Student: The target is a DUF2808 domain-containing protein from Geminocystaceae.

Target sequence: MKKFILTGLVSGMILSSLSPNILAANVHSGSHPSASQIQNATHHFSYDVIGKFPLESLIIQLPQGLTINDVEIVMSNGNKINSQTSISDNKAIVNLGENIKPNTRIYISLRGVKTNGKPHTWQYRLSGKFAGINQEIPLGLTQVRTYY

Starting minibinder sequence: DYSSKTQEKKVKIDGKDVTLYRVTVNDDGYTYYEYYMKVDNKLIKTLSDFDFEEIIKILNLLFPDD

The two are predicted to dock like this:
Amino acid sequence: MKKFILTGLVSGMILSSLSPNILAANVHSGSHPSASQIQNATHHFSYDVIGKFPLESLIIQLPQGLTINDVEIVMSNGNKINSQTSISDNKAIVNLGENIKPNTRIYISLRGVKTNGKPHTWQYRLSGKFAGINQEIPLGLTQVRTYY
Amino acid sequence: DYSSKTQEKKVKIDGKDVTLYRVTVNDDGYTYYEYYMKVDNKLIKTLSDFDFEEIIKILNLLFPDD
């Protein structure tokens, strides 16, 4: 048995014993401000571009009872990504001016959020179009919770 | 009321053995899944809200065999 495998087993136990705060630190989501009654909030979350293909566009399905004005995308190095956003009743389509290479963390800000002002867990479903893949790829769910 | 549980599964992605971690999150009565893939000794959130079979299919689209 390689020494490296034993280290991997210890790492597995460390992962099982790690607090949710350590795992959640790799997934940034929230509302600023977090109080539900405040209008024009920003909802934010991060996404790691994985796979072998650059990301060309991001599709964000919006939950019922919520509207946004814009989507801003910033790379982990702080650079803004030029994009064109088309927002409808139930989704935002973000066409990226430059494809985002794999292994890049991006920070997504949904600006101008308006709701009914009540506490809620807002669920956003993400999909992406990638250069070289001839279908939209479901990327999963992210959540933003607002408070009283 | 936040809790989480982590399970792991070894799978083949791009012809390679990869460990996927599924974090089951219970947050104020709401339950959902988050998935992480270990890359170069760091965890990268990949997908959420899928079972293992679905995430493996999607990961194979993102990481096709050479």

All structures and outcomes here come from computation, not from experiment.

What is your best estimate of how the binder substitution P64I affects binding?

Tutor: It weakens binding, by this estimate. In the binder's final loop, P64 rests against target F53 and forms a backbone hydrogen bond to target K52. Isoleucine only grazes F53, and the hydrogen bond passes to binder F63. Proline's compact ring probably fits better. The starting design remains the template, the best so far, against which we compare.

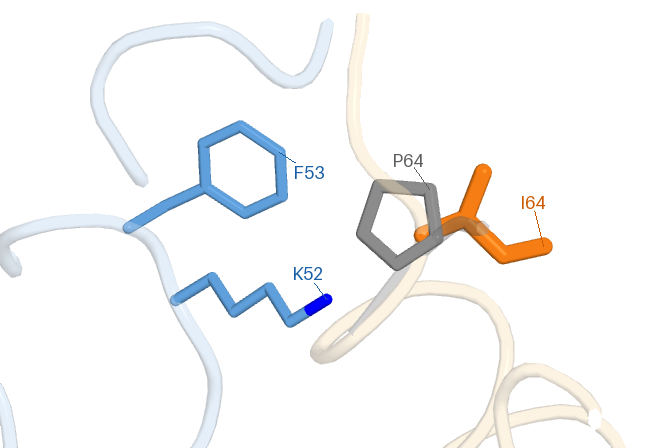
P64I near target K52 and F53, with the old side chain gray, the new one orange and target residues blue. Only one of the repeated predictions is pictured each time, with dashes for its possible hydrogen bonds; the discussion ignores those that don't recur across predictions.

Student: Does F63H disrupt association with the target?

Tutor: Yes, association is predicted to suffer. F63, in the same loop, covers target I50 and G51. Histidine hydrogen bonds to the G51 backbone but gives up I50, and the repositioned binder loses contacts with target L139, L141 and R145. A smaller, more polar ring seems a poor match for this patch.

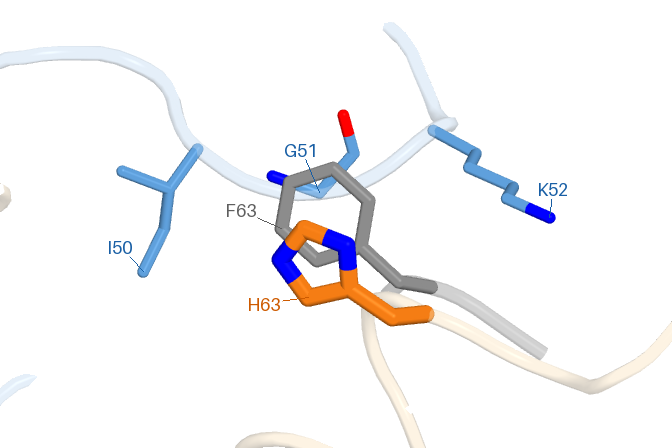
F63H with target I50, G51 and K52.

Student: Is Y30F likely to strengthen binding?

Tutor: No, it is probably neutral. Either ring, on the binder's third strand, only brushes target Q123 and Q143, so the hydroxyl appears to add little in this template.

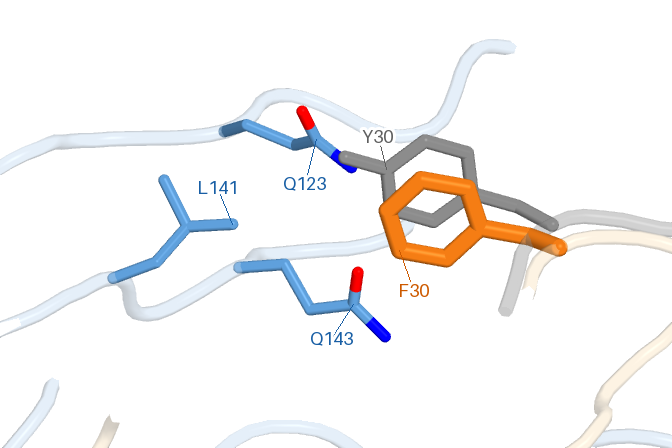
Y30F with target Q123, L141 and Q143.

Student: Quick sanity check on D49Q: gain, loss, or wash?

Tutor: A predicted wash. Binder loop residue D49 forms a salt bridge with target R125 and touches target L141. Neutral glutamine keeps only the L141 contact, which suggests the charge pair is dispensable.

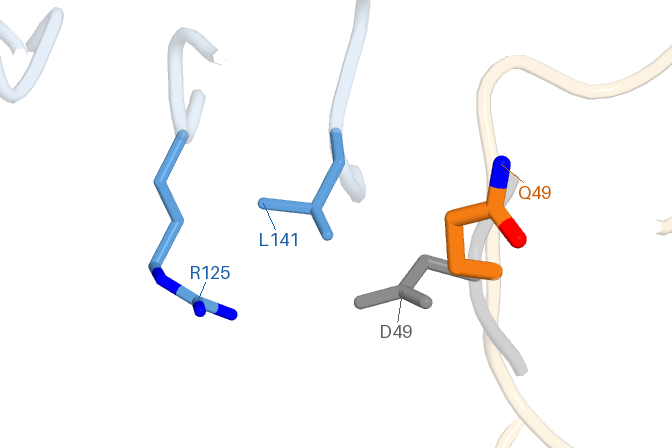
D49Q with target R125 and L141.

Student: Would you estimate that D49E strengthens, weakens or preserves binding?

Tutor: Preserves it, by this estimate. The longer acid still pairs with target R125 and lies against it, but leaves L141, while binder F50 slips off target P138 and G140. The extra reach brings no net benefit.

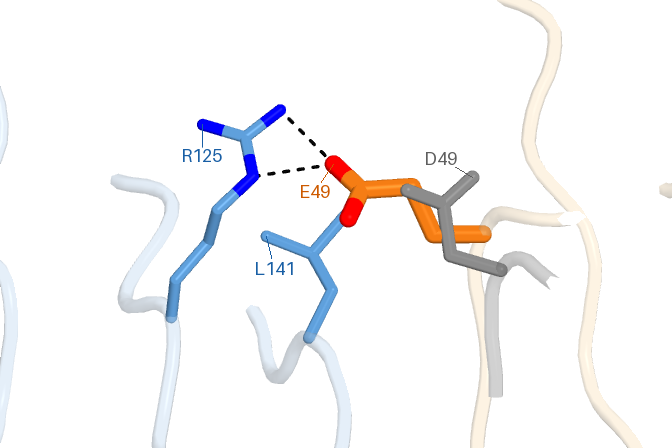
D49E with target R125 and L141.

Student: Do E8D and L62I together disrupt association?

Tutor: No, modelled association is about the same. Binder position 8, on the first strand, makes no lasting contact with either acid. L62, on the helix, nestles among target I50, F130 and I137. Isoleucine trades F130 for G51 and keeps the backbone hydrogen bond to target K52, so the site seems to tolerate different branching.

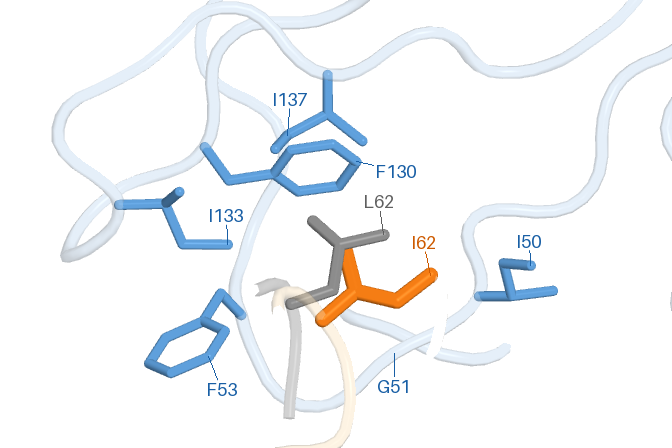
L62I among target I50, G51, F130 and I137.

Student: Is K45A with L62M likely to strengthen binding?

Tutor: No, the pair is probably neutral. Alanine removes the faint contact between binder K45, on the fourth strand, and target I50. Methionine retains leucine's partners, as befits a flexible hydrophobic side chain of similar size.

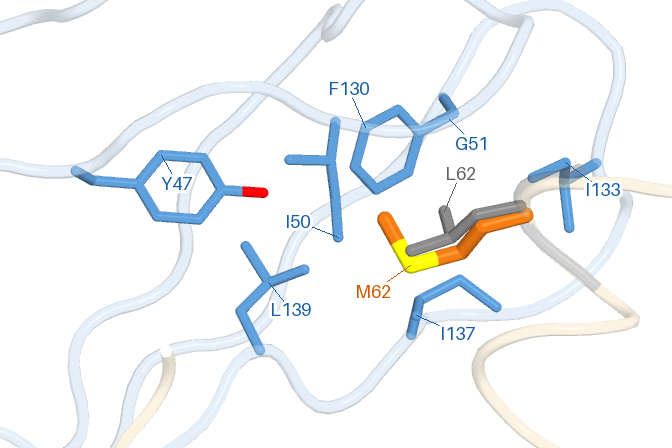
L62M among target I50, F130 and I137.

Student: And D27E: gain, loss, or wash?

Tutor: A wash, as computed. Both acids reach from the binder's second strand to form a salt bridge with target R145. The binder settles differently, but the template is still the starting design.

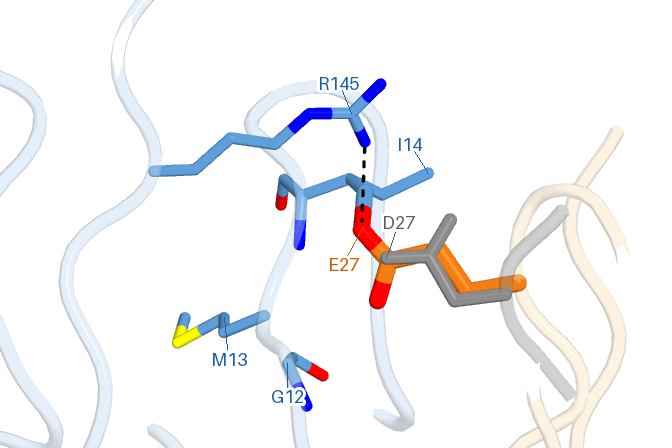
D27E, with the old binder overlaid on the new pose, and target G12, M13, I14 and R145.

Student: What is your best estimate for M37F?

Tutor: It strengthens binding, by this estimate, and becomes the template. Neither side chain, on the third strand, holds a contact with the target, so local contacts don't explain the gain. The binder repositions: its Y21 and L43 meet target I14 and its K42 hydrogen bonds to target N103, while contacts with target L139 and L141 lapse. The effect may be indirect.

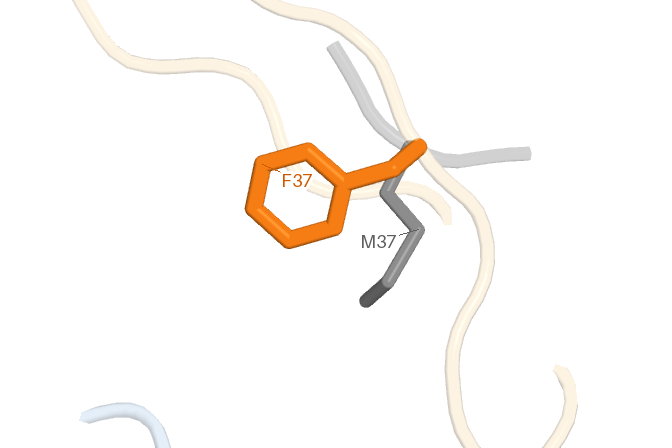
M37F, with the old binder overlaid on the new pose and no target residue near enough to draw.

Student: Does D27A with F63W disrupt association?

Tutor: No, association is predicted to improve, and both substitutions join the template. Alanine gives up the salt bridge to target R145, but binder D28 pairs with that arginine instead, and binder Y30 settles against target Q123. Tryptophan covers target I50, G51 and K52, as phenylalanine does in the preceding template. Its broader ring may suit that surface, though neither substitution can be credited alone.

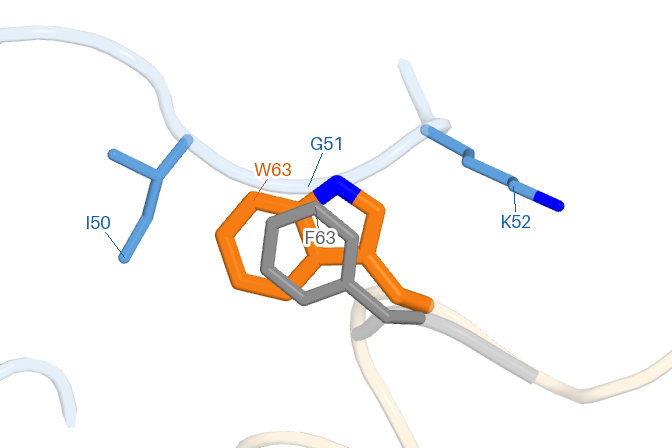
F63W with target I50, G51 and K52.

Student: Is L61E likely to strengthen binding?

Tutor: No, it probably weakens it. L61, on the binder's helix, leans on target Q135 and I137. Glutamate keeps only I137, and placing a charge against that hydrophobic side chain is likely unfavorable.

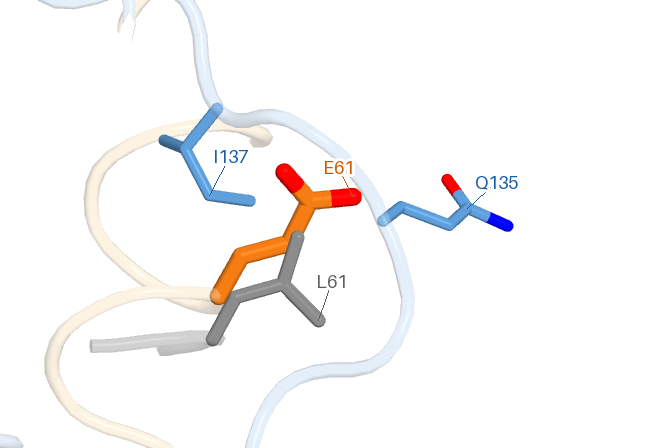
L61E with target Q135 and I137.

Student: Quick check on D14T with L43E: gain, loss, or wash?

Tutor: A large predicted loss. Threonine ends the salt bridge between binder loop residue D14 and target K52, and binder P64 also loses its hydrogen bond to K52. On the fourth strand, L43 touches target L18 and pairs backbone to backbone with target L23. Glutamate loses both and lies against target I22. A charge in these greasy surroundings could be costly, but either substitution may be responsible.

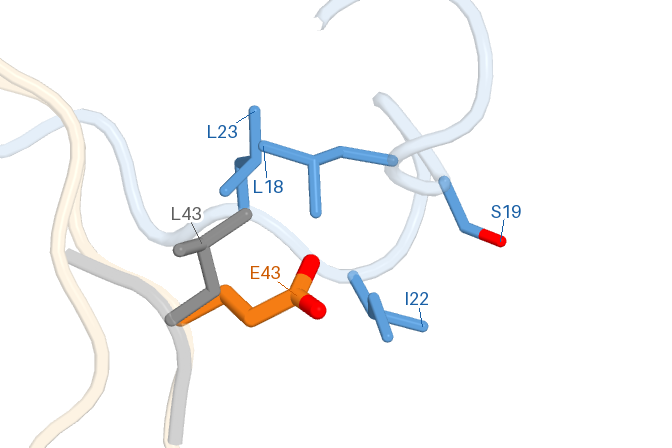
L43E with target L18, S19, I22 and L23.

Student: How do you estimate Y32H and F50D together affect binding?

Tutor: They weaken it greatly, by this estimate. Binder Y32, on the third strand, lies against target Q143, and loop residue F50 against target P138. Neither replacement holds a contact, and hydrogen bonds to the backbone of target L23, T121 and L139 disappear too. The large rings probably help seat the binder, although their shares can't be separated.

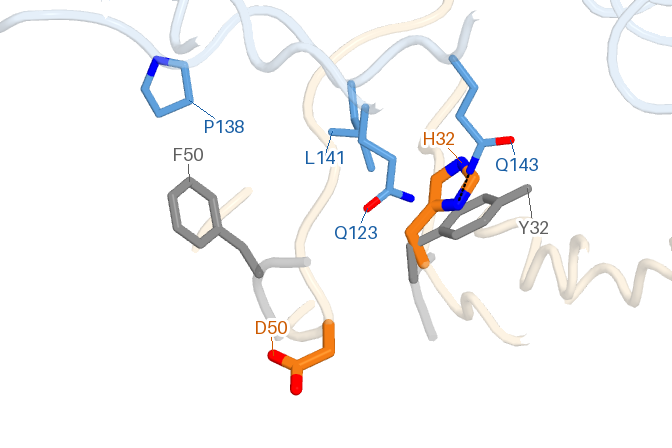
Y32H and F50D with target Q123, P138, L141 and Q143.

Student: Does T46I disrupt association?

Tutor: No, modelled association is promoted, and T46I enters the template. On the fourth strand, threonine hydrogen bonds to the backbone of target L139, whereas isoleucine just skims target I50, L139 and G140. Binder L43 gains a backbone hydrogen bond with target N21 and binder D28 closes against target T121, though binder P64 and D66 let go of target K52. A nonpolar side chain may suit these surroundings, but such light contact hardly explains the gain.

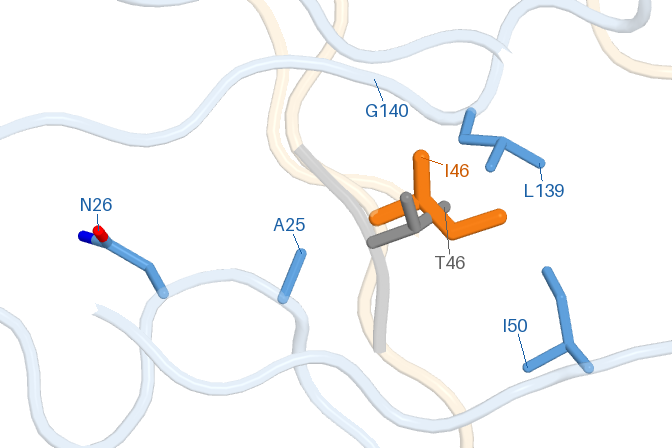
T46I with target A25, N26, I50, L139 and G140.

Student: Is F52L likely to strengthen binding?

Tutor: No, it probably weakens it. This binder helix position has no persistent target contact with either residue, yet binder D28 and Y30 lose their hydrogen bonds to target T121. Phenylalanine may support the fold that positions them.

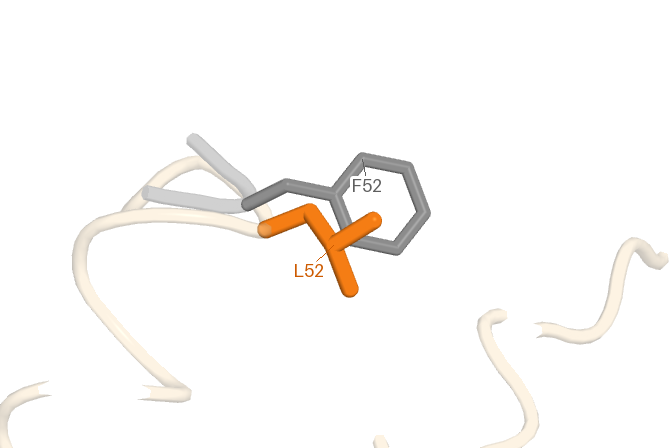
F52L, with no target residue near enough to draw.

Student: L43F, then: gain, loss, or wash?

Tutor: A computed wash. Phenylalanine keeps the backbone pairing with target N21 and L23 and the contact with I22, exchanging target L15 for M13. Binder P64 and D66 regain target K52 without a net benefit. There seems to be room for either hydrophobic side chain, and the template keeps leucine.

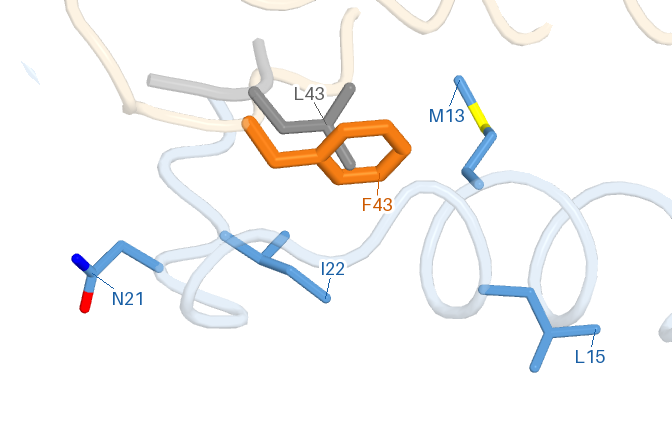
L43F with target M13, L15, N21 and I22.

Student: What is your estimate for E34N with D49P?

Tutor: Much weaker binding, by this estimate. Binder position 34, on the third strand, has no stable target contact either way. Proline swaps the salt bridge with target R125 for contact with L141, and binder D28 and Y30 lose contacts with target T121. Since D49Q drops that bridge without a predicted cost, I suspect proline's backbone constraint or an internal effect of E34N.

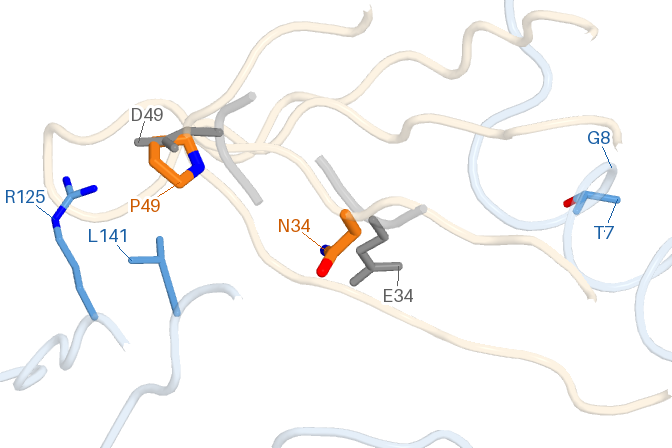
D49P and E34N with target T7, G8, R125 and L141.

Student: Does Y30T with I46V disrupt association?

Tutor: Yes, it is predicted to. In this template, binder Y30 hydrogen bonds to the backbone of target T121 and rests against T121 and Q123. Threonine merely brushes target Q143, and binder D28 also loses T121. Valine keeps isoleucine's light contacts, so the missing tyrosine is the likelier cause, though it isn't isolated.

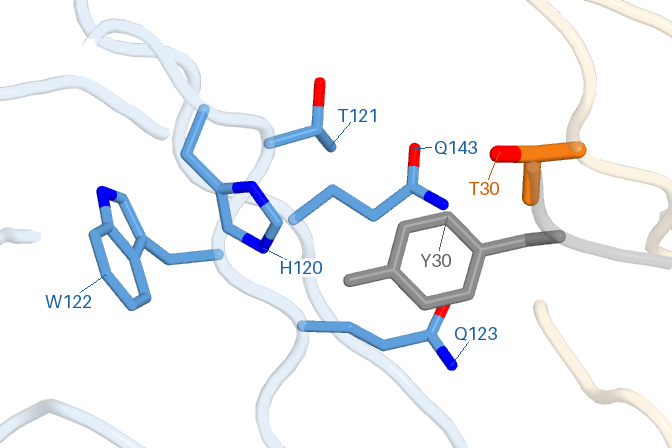
Y30T with target H120, T121, W122, Q123 and Q143.

Student: Is L47Q likely to strengthen binding?

Tutor: No, it is probably neutral. Binder L47, on the fourth strand, touches target N26 and L141. Glutamine preserves the backbone pairing with L141 and replaces that packing with hydrogen bonds to the L141 backbone and target Q143, apparently an even trade.

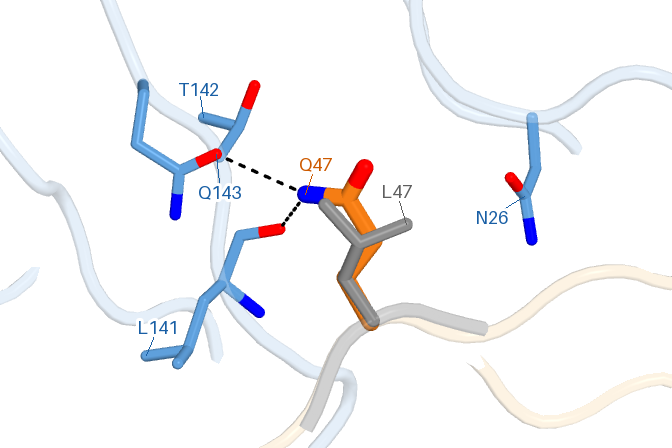
L47Q with target N26, L141, T142 and Q143.

Student: Which design is best overall?

Tutor: The template carrying D27A, M37F, T46I and F63W. It is predicted to bind far better than the starting design, with a confidently modelled interface.

Final sequence: DYSSKTQEKKVKIDGKDVTLYRVTVNADGYTYYEYYFKVDNKLIKILSDFDFEEIIKILNLLWPDD

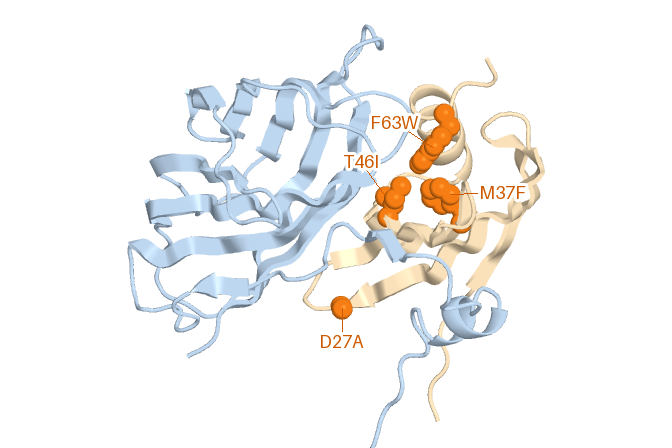
The final complex, with the target pale blue, the binder pale orange and side chains that differ from the start as orange spheres.

Student: So what does this target want from a binder?

Tutor: The predictions favor hydrophobic cover around target I50, F130, I137 and P138. On the binder, that means leucine at 61, leucine or a similar side chain at 62, and large aromatic rings at 50 and 63, with proline at 64 against target F53.

They also favor a fourth strand whose backbone pairs with target N21, L23 and L141, carrying a hydrophobic residue at 43, isoleucine at 46, and leucine or glutamine at 47. Binder D28, Y30 and Y32 hold the stretch formed by target T121, Q123, Q143 and R145, and several weaker designs lose contact with T121. Phenylalanines at binder 37 and 52 seem to help indirectly.

The salt bridges from binder 27 and 49 look expendable, while the value of the one from D14 is unresolved. The predictions argue against glutamate at 61, histidine at 63, isoleucine at 64 and leucine at 52. Acids at 43 or 50, proline at 49 and smaller residues at 30 or 32 also look best avoided, though that evidence comes only from paired substitutions.